# Fitting a minibinder to a RES domain

How can a small helical protein cover exposed hydrophobic side chains while also satisfying the polar and charged groups around them? That is the problem posed by this site on a RES domain-containing protein from Hyphomicrobiales. All structures and binding effects here come from computation, not experiment.

Target: MRIWRISNHADLSGIGGTYHAGRWNHLGRRIVYCAEHPALAMLELLVHFDLEDLPETYQLLEIDVPDRLAVEPVNLPSGWKDDPAISREAFEAFCHQGDAPVMRVPSIIMPHCFNLLINPAHPEHAKQSIVSAEMHPLDPRFLK

Starting binder: MSEEEKFEEAFEKYYNKVLKGVELSPEARQELKSIAYQYFEIFNDPEKYFNKIMRRFKRRYLQ

Folding the sequences together gives this model.
């Protein structure tokens, strides 16, 4: 499958998880946040930054993941949308179990859409690869 | 120089400039670093935002 990330860092190290605790990672947990579609990756960008701070350009990463290596979590309690401790623990448990390198999860922002969370510490991490990294202008109608 | 080293150098530069004389708790400093890193990751010239985001954070912290 092809999954998508907006980042100026064309790598899959997940070092950002050591600087920032997102919805699915405790601070210190390496993780790469990806979306199932580039439009969803853009939506995630738009909700995370003040509209006055949006970038004039962005780098879009296209990432290849073998389909068998992306799996849904064994257990995702129904309260996860309201409590990031639940979602963060779900990714921790996924990393600890180690059956697959990529966890497929529902998007909190868009119903019927999914995000892909890469565990860079997994033994099969090298099987995921960046196949393109392209700079694009952000549509100026977002910058008004 | 690695991307992490570039970030740390820029962060310390603007932190020392804007937060001079302000004692942040370890938790507040980590929060500010988290915010700055998100700009570093996404923006093509992230340092142009560091002064602005640190001044915004300082005002909130001193309230």
């Amino acid at each position: 499958m092809r999954i998508w990330r907006i980042s100026n860092h064309a790598d899959l190290s997940g070092i950002g998880g050591t600087y920032h605790a997102g919805r699915w990672n405790h601070l210190g947990r390496r993780i790469v946040y990806c979306a199932e579609h580039p439009a969803l990756a853009m939506l995630e960008l738009l909700v995370h930054f003040d509209l006055e701070d949006l970038p004039e350009t962005y780098q879009l990463l296209e990432i290849d993941v073998p389909d068998r290596l992306a799996v849904e979590p064994v257990n995702l309690p129904s309260g996860w949308k309201d409590d990031p401790a639940i979602s963060r623990e779900a990714f921790e448990a996924f990393c600890h179990q180690g059956d697959a390198p990529v966890m497929r999860v529902p998007s909190i922002i868009m119903p019927h859409c999914f995000n892909l969370l890469i565990n860079p510490a997994h033994p099969e991490h090298a099987k995921q690869s960046i196949v393109s990294a392209e700079m694009h202008p952000l549509d100026p109608r977002f910058l008004k | 120089m690695s991307e992490e080293e570039k970030f740390e150098e820029a962060f310390e530069k603007y932190y020392n400039k804007v937060l001079k004389g302000v004692e942040l708790s370890p938790e507040a400093r980590q929060e500010l670093k988290s915010i700055a890193y998100q700009y570093f990751e996404i923006f093509n010239d992230p340092e142009k935002y560091f002064n602005k985001i640190m001044r915004r954070f300082k005002r909130r912290y001193l309230q």

Each mutant is made from, and compared with, the baseline: the best design so far. Changes always refer to the 63-residue binder.

## Around the end of helix 2

What happens with E4L in helix 1 and F40V and I42G in helix 2?

Result: The model finds this mutant far less likely to bind and cannot place it reliably. The replaced Glu4 and Phe40 touched target Ile15 and His9, and Ile42 sat against target Ile6, Leu45 and Phe49. Glycine probably leaves that hydrophobic patch unfilled.

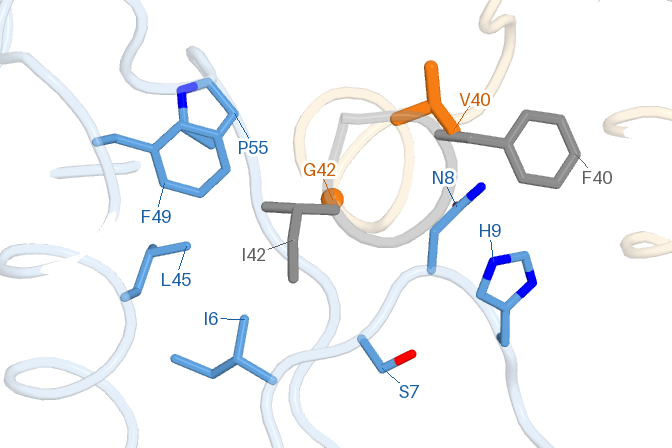
I42G and F40V near target His9, Leu45 and Phe49, with old side chains gray, new ones orange and target residues blue. Throughout, dashed lines are the polar contacts of just the one model drawn; the text follows the consensus of the predictions, so the two can differ.

What about F7L in helix 1, with F43I and N44L in the loop after helix 2?

Result: These are predicted to impair binding severely, again with no dependable placement. Binder Phe7 lay against target Tyr19, Phe43 against target Phe49 and Asp53 through Pro55, while Asn44 only grazed the target. Their effects cannot be separated.

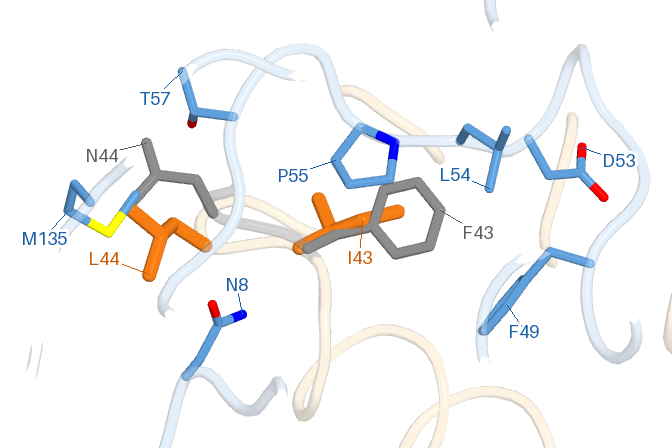
F43I and N44L near target Asn8, Phe49 and Pro55.

How do E41Q, I42V and, in helix 3, R56Q fare?

Result: Binding is predicted to suffer. Binder Val42 still reaches the hydrophobic patch, but Gln41 loses the salt bridge to target Arg5, and Gln56 those to target Asp50, Glu52 and Asp53. Removing complementary charges is a plausible cause.

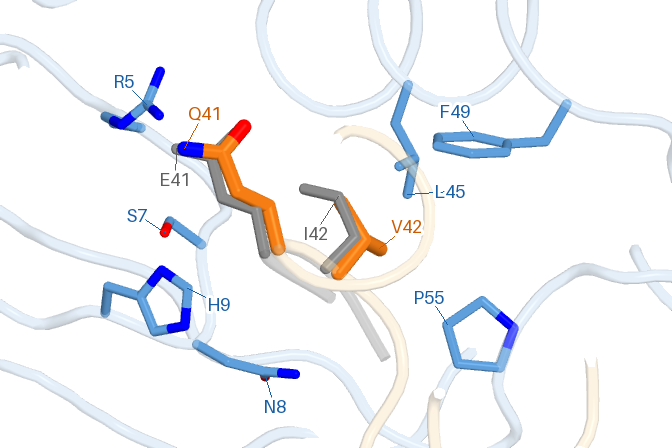
I42V and E41Q near target Arg5, Leu45 and Phe49.

And Y39V in helix 2, with K52N and R56H in helix 3?

Result: A large impairment is predicted. Binder Tyr39 covered target Phe49 and hydrogen-bonded to target Asp53, while Lys52 and Arg56 formed salt bridges with the acidic patch. None of the shorter, largely neutral replacements keeps steady contact.

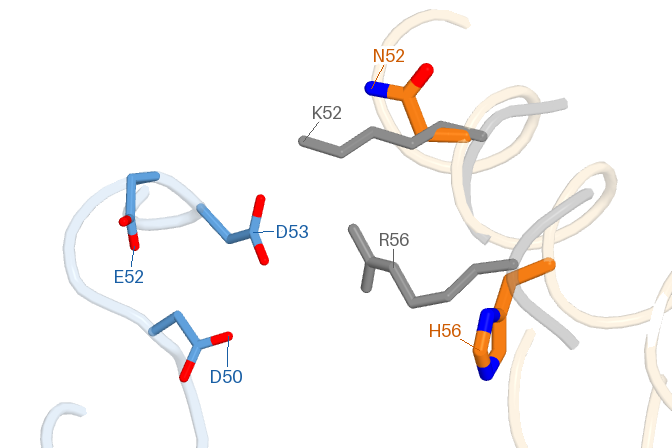
R56H and K52N near target Asp50, Glu52 and Asp53.

## The flanks of the interface

What follows from E3I in helix 1, N44P in the loop and I53V in helix 3?

Result: The trio is predicted to improve binding and becomes the baseline. Binder Ile3 keeps the contact with target His9 and adds target Asp11, where shedding a negative charge may help. Binder Pro44 hardly meets the target and Val53 has no lasting contact, though either could affect the binder's shape.

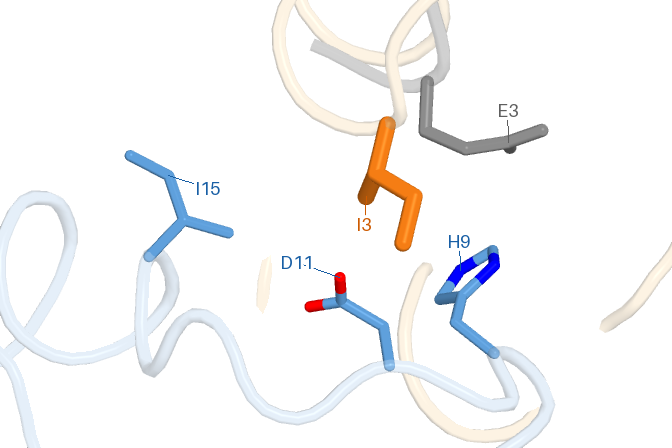
E3I near target His9, Asp11 and Ile15.

How does the binder respond to F7W, Q38R and Y39G?

Result: By the model, it is much less likely to bind. Binder Trp7 loses target Tyr19, Arg38 gives up glutamine's hydrogen bond to target His48, and Gly39 merely brushes target Phe49. Larger side chains need not make more contact.

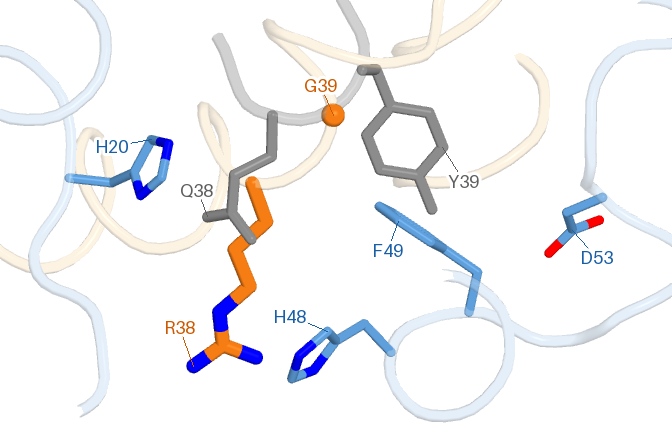
Q38R and Y39G near target His20, His48, Phe49 and Asp53.

What do I42A and F43Q do?

Result: They are predicted to impair binding. Binder Ala42 keeps target Phe49 but loses Leu45 and Pro55, and Gln43 no longer rests against target Asp53. Both backbones hydrogen-bond to target Asn8, so reduced side-chain packing is the likelier explanation.

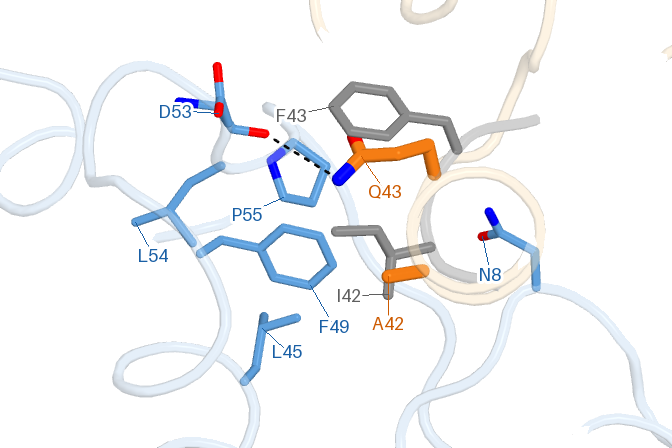
I42A and F43Q near target Asn8, Leu45, Phe49 and Pro55.

What about Y39V, E41M and K52A together?

Result: Predicted binding falls sharply. Binder Met41 keeps its backbone bond to target Asn8 but cannot replace the carboxylate's links to target Arg5 and Ser7. Meanwhile, binder Val39 and Ala52 give up a hydrogen bond and a salt bridge to target Asp53.

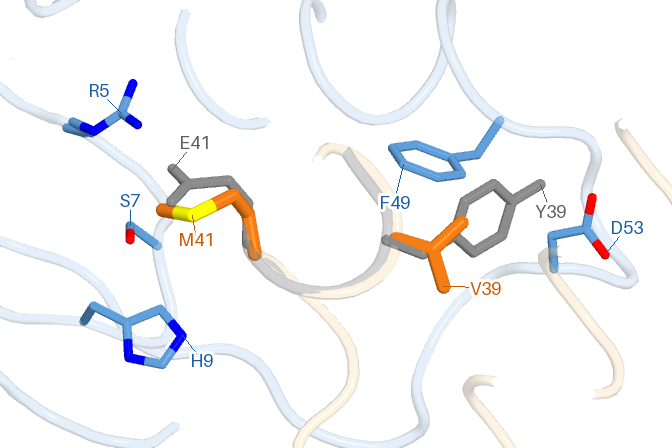
E41M and Y39V near target Arg5, Ser7, Phe49 and Asp53.

What happens with E41D, F43N and, in helix 3, Y49I?

Result: This mutant is more likely to bind, by the model, and is the new baseline. Binder Asp41 preserves glutamate's bonds to target Arg5, Ser7 and Asn8. Binder Ile49 newly touches target Asp53, and Arg56 gains salt bridges to target Asp50 and Glu52. These gains may outweigh the contact lost as binder Asn43 withdraws.

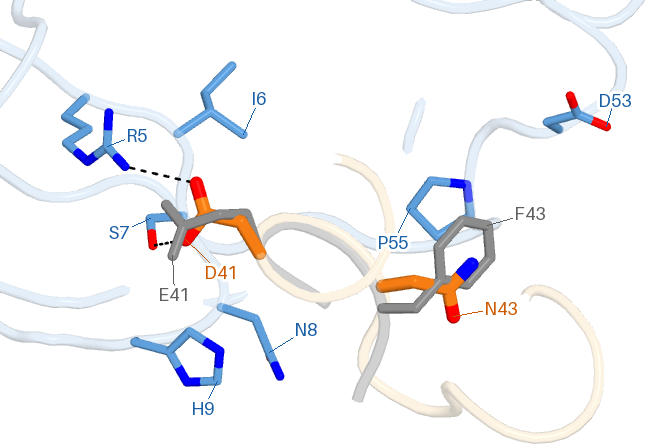
E41D and F43N near target Arg5, Ser7, Asn8 and Pro55.

## The face against target Tyr19 and His20

How do E8A, S34F and Y37I fare?

Result: A severe loss of binding is predicted, with no trustworthy pose. Binder Glu8 and Ser34 hydrogen-bonded to target Tyr19 and His20 respectively, while Tyr37 lay against target Gly16 and Tyr19. The new side chains cannot hydrogen-bond, and phenylalanine may crowd the space serine occupied.

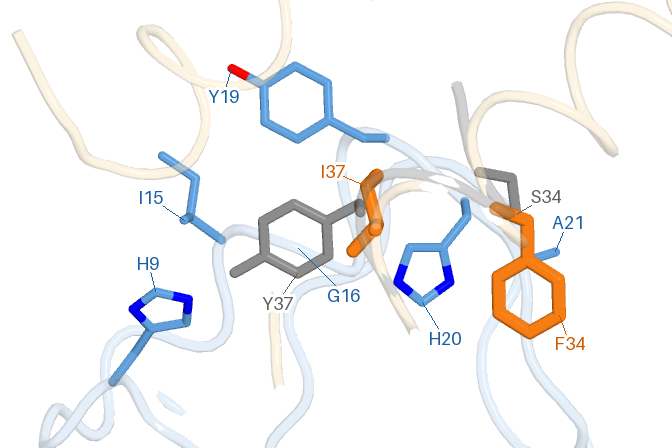
Y37I and S34F near target Gly16, Tyr19 and His20.

And Y37Q, Q38K and D41W, all in helix 2?

Result: The model rates binding far less likely and settles on no convincing arrangement. The changes remove the ring over target Gly16, the amide bonded to target His20 and His48, and the charge paired with target Arg5. Any of these losses could matter.

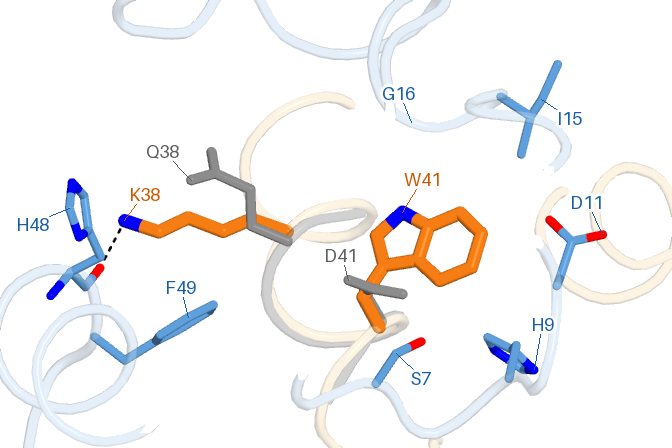
D41W and Q38K near target Ser7, His9, His48 and Phe49.

What do Q30H in helix 2 and K52Y in helix 3 do?

Result: They are predicted to impair binding greatly. Binder His30 still touches target Leu27 but loses the hydrogen bond to target Tyr19's backbone. Binder Tyr52 touches target Asp53 without a salt bridge. Packing alone seems a poor substitute here.

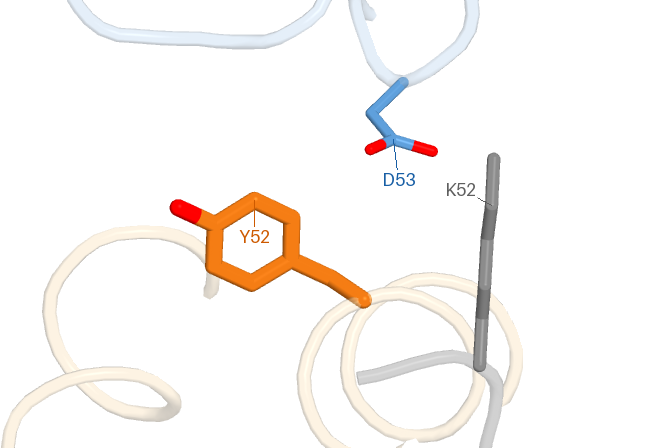
K52Y near target Asp53, with the old binder overlaid on the new pose.

What about Y14L in helix 1 and K33I in helix 2?

Result: The pair is predicted to improve binding and joins the baseline. Binder Ile33 rests on target Tyr19 as lysine did, and position 14 stays off the target. A nonpolar side chain may suit that ring better, but the unchanged contacts do not explain the gain.

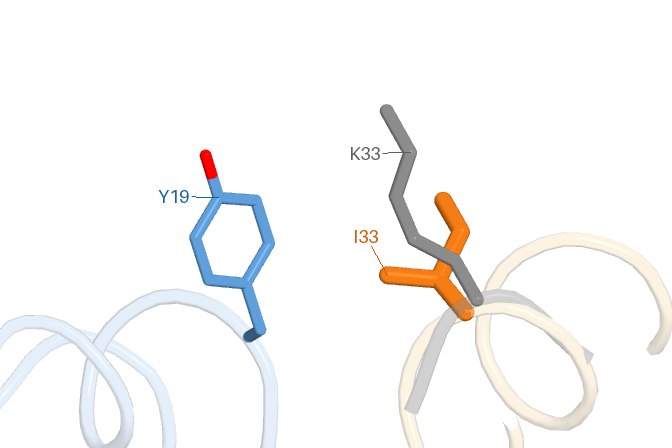
K33I beside target Tyr19.

## The polar margins

What follows from I3K, Y39F and I49M?

Result: The mutant is less likely to bind, by the model. Binder Lys3 brings positive charge near target Arg5, and Met49 loses target Asp53. Binder Phe39 keeps its packing but lacks the hydroxyl that bonded to target Asp53 and the Asp50 backbone. Repulsion and lost bonds may both contribute.

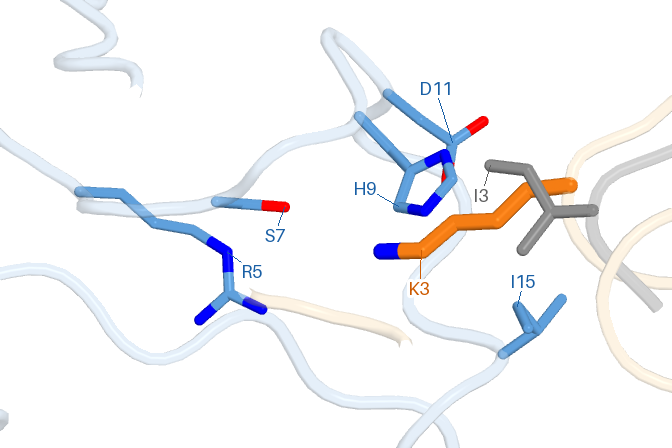
I3K near target Arg5, His9, Asp11 and Ile15.

How do N43E and K52R fare?

Result: Weaker binding is predicted. Binder Glu43 gains contact with target Asn8 and Pro55, but Arg52 loses lysine's salt bridge to target Asp53, and Arg56 loses those to target Glu52 and Asp53. Geometry appears to matter as well as charge.

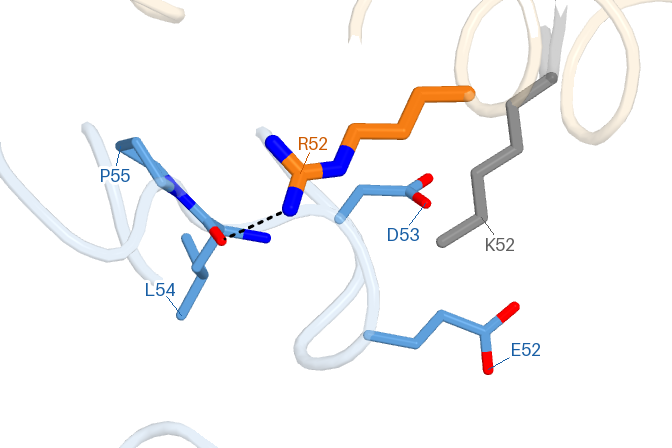
K52R near target Glu52, Asp53, Leu54 and Pro55.

What happens with E4Q, S34A and Y39M?

Result: The model predicts greatly impaired binding. All three positions keep their packing, but binder Ala34 cannot hydrogen-bond to target His20, and Met39 loses the bonds to target Asp50 and Asp53. The missing hydroxyls are the likely cost.

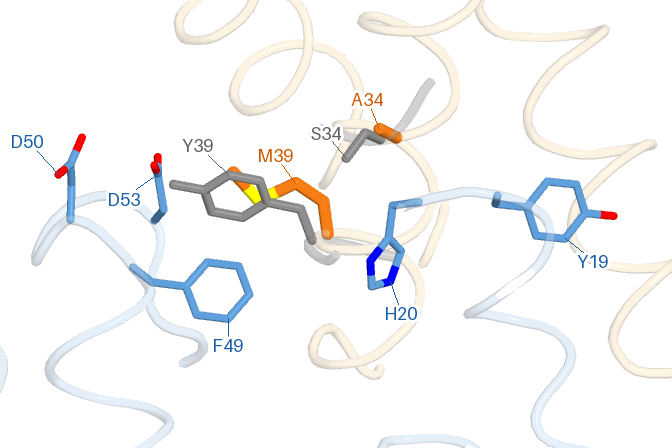
Y39M and S34A near target His20, Phe49, Asp50 and Asp53.

And I3S, E8A and Y37Q?

Result: This mutant is far less likely to bind, by the model. Binder Ser3 loses target Asp11, and Ala8 loses target Tyr19. Binder Gln37 gains a hydrogen bond to target His20 but leaves Gly16, whose lack of a side chain probably suits a flat ring.

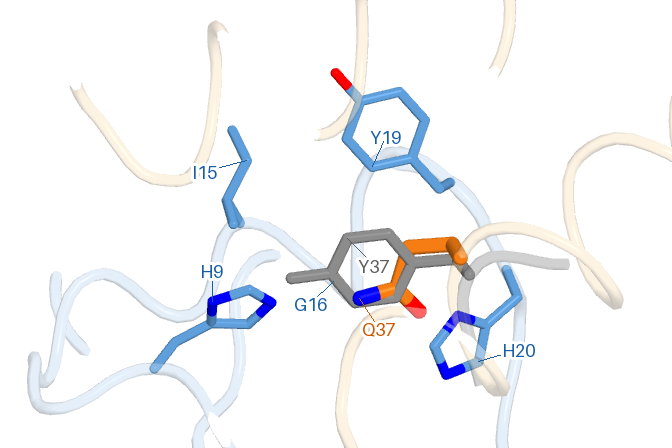
Y37Q near target Gly16, Tyr19 and His20.

## The whole interface

The best design carries E3I, Y14L, K33I, E41D, F43N, N44P, Y49I and I53V. By the model, it is far more likely to bind than the start, and its interface is confidently placed.

Final binder: MSIEEKFEEAFEKLYNKVLKGVELSPEARQELISIAYQYFDINPDPEKIFNKVMRRFKRRYLQ

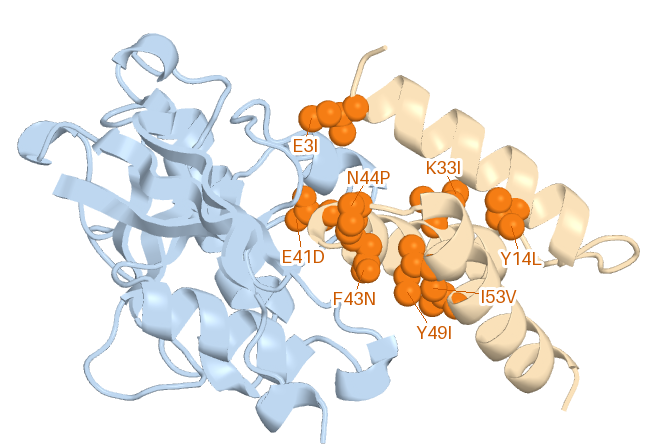
The final complex, target pale blue and binder pale orange, with changed side chains as orange spheres.

What does this target want? Since changes came in groups, each preference is an inference. Around target Gly16 and Tyr19, the predictions favor binder Phe7, Ile33 and Tyr37 for packing, with Glu8 and Gln30 for hydrogen bonds. Target His20 suits the polar binder residues Ser34 and Gln38. Binder Ile42 fills the patch at target Leu45 and Phe49, and Tyr39 supplies both a ring for Phe49 and a hydroxyl for Asp53.

The predictions also favor a carboxylate at binder position 41, facing target Arg5, and binder Lys52 and Arg56 facing the acidic patch, with nonpolar residues at positions 3 and 49. Binder position 43 need not be aromatic. Avoid neutralizing the salt bridges, shrinking binder Ile42, placing positive charge near target Arg5, or trading hydrogen-bonding side chains for ones that only pack.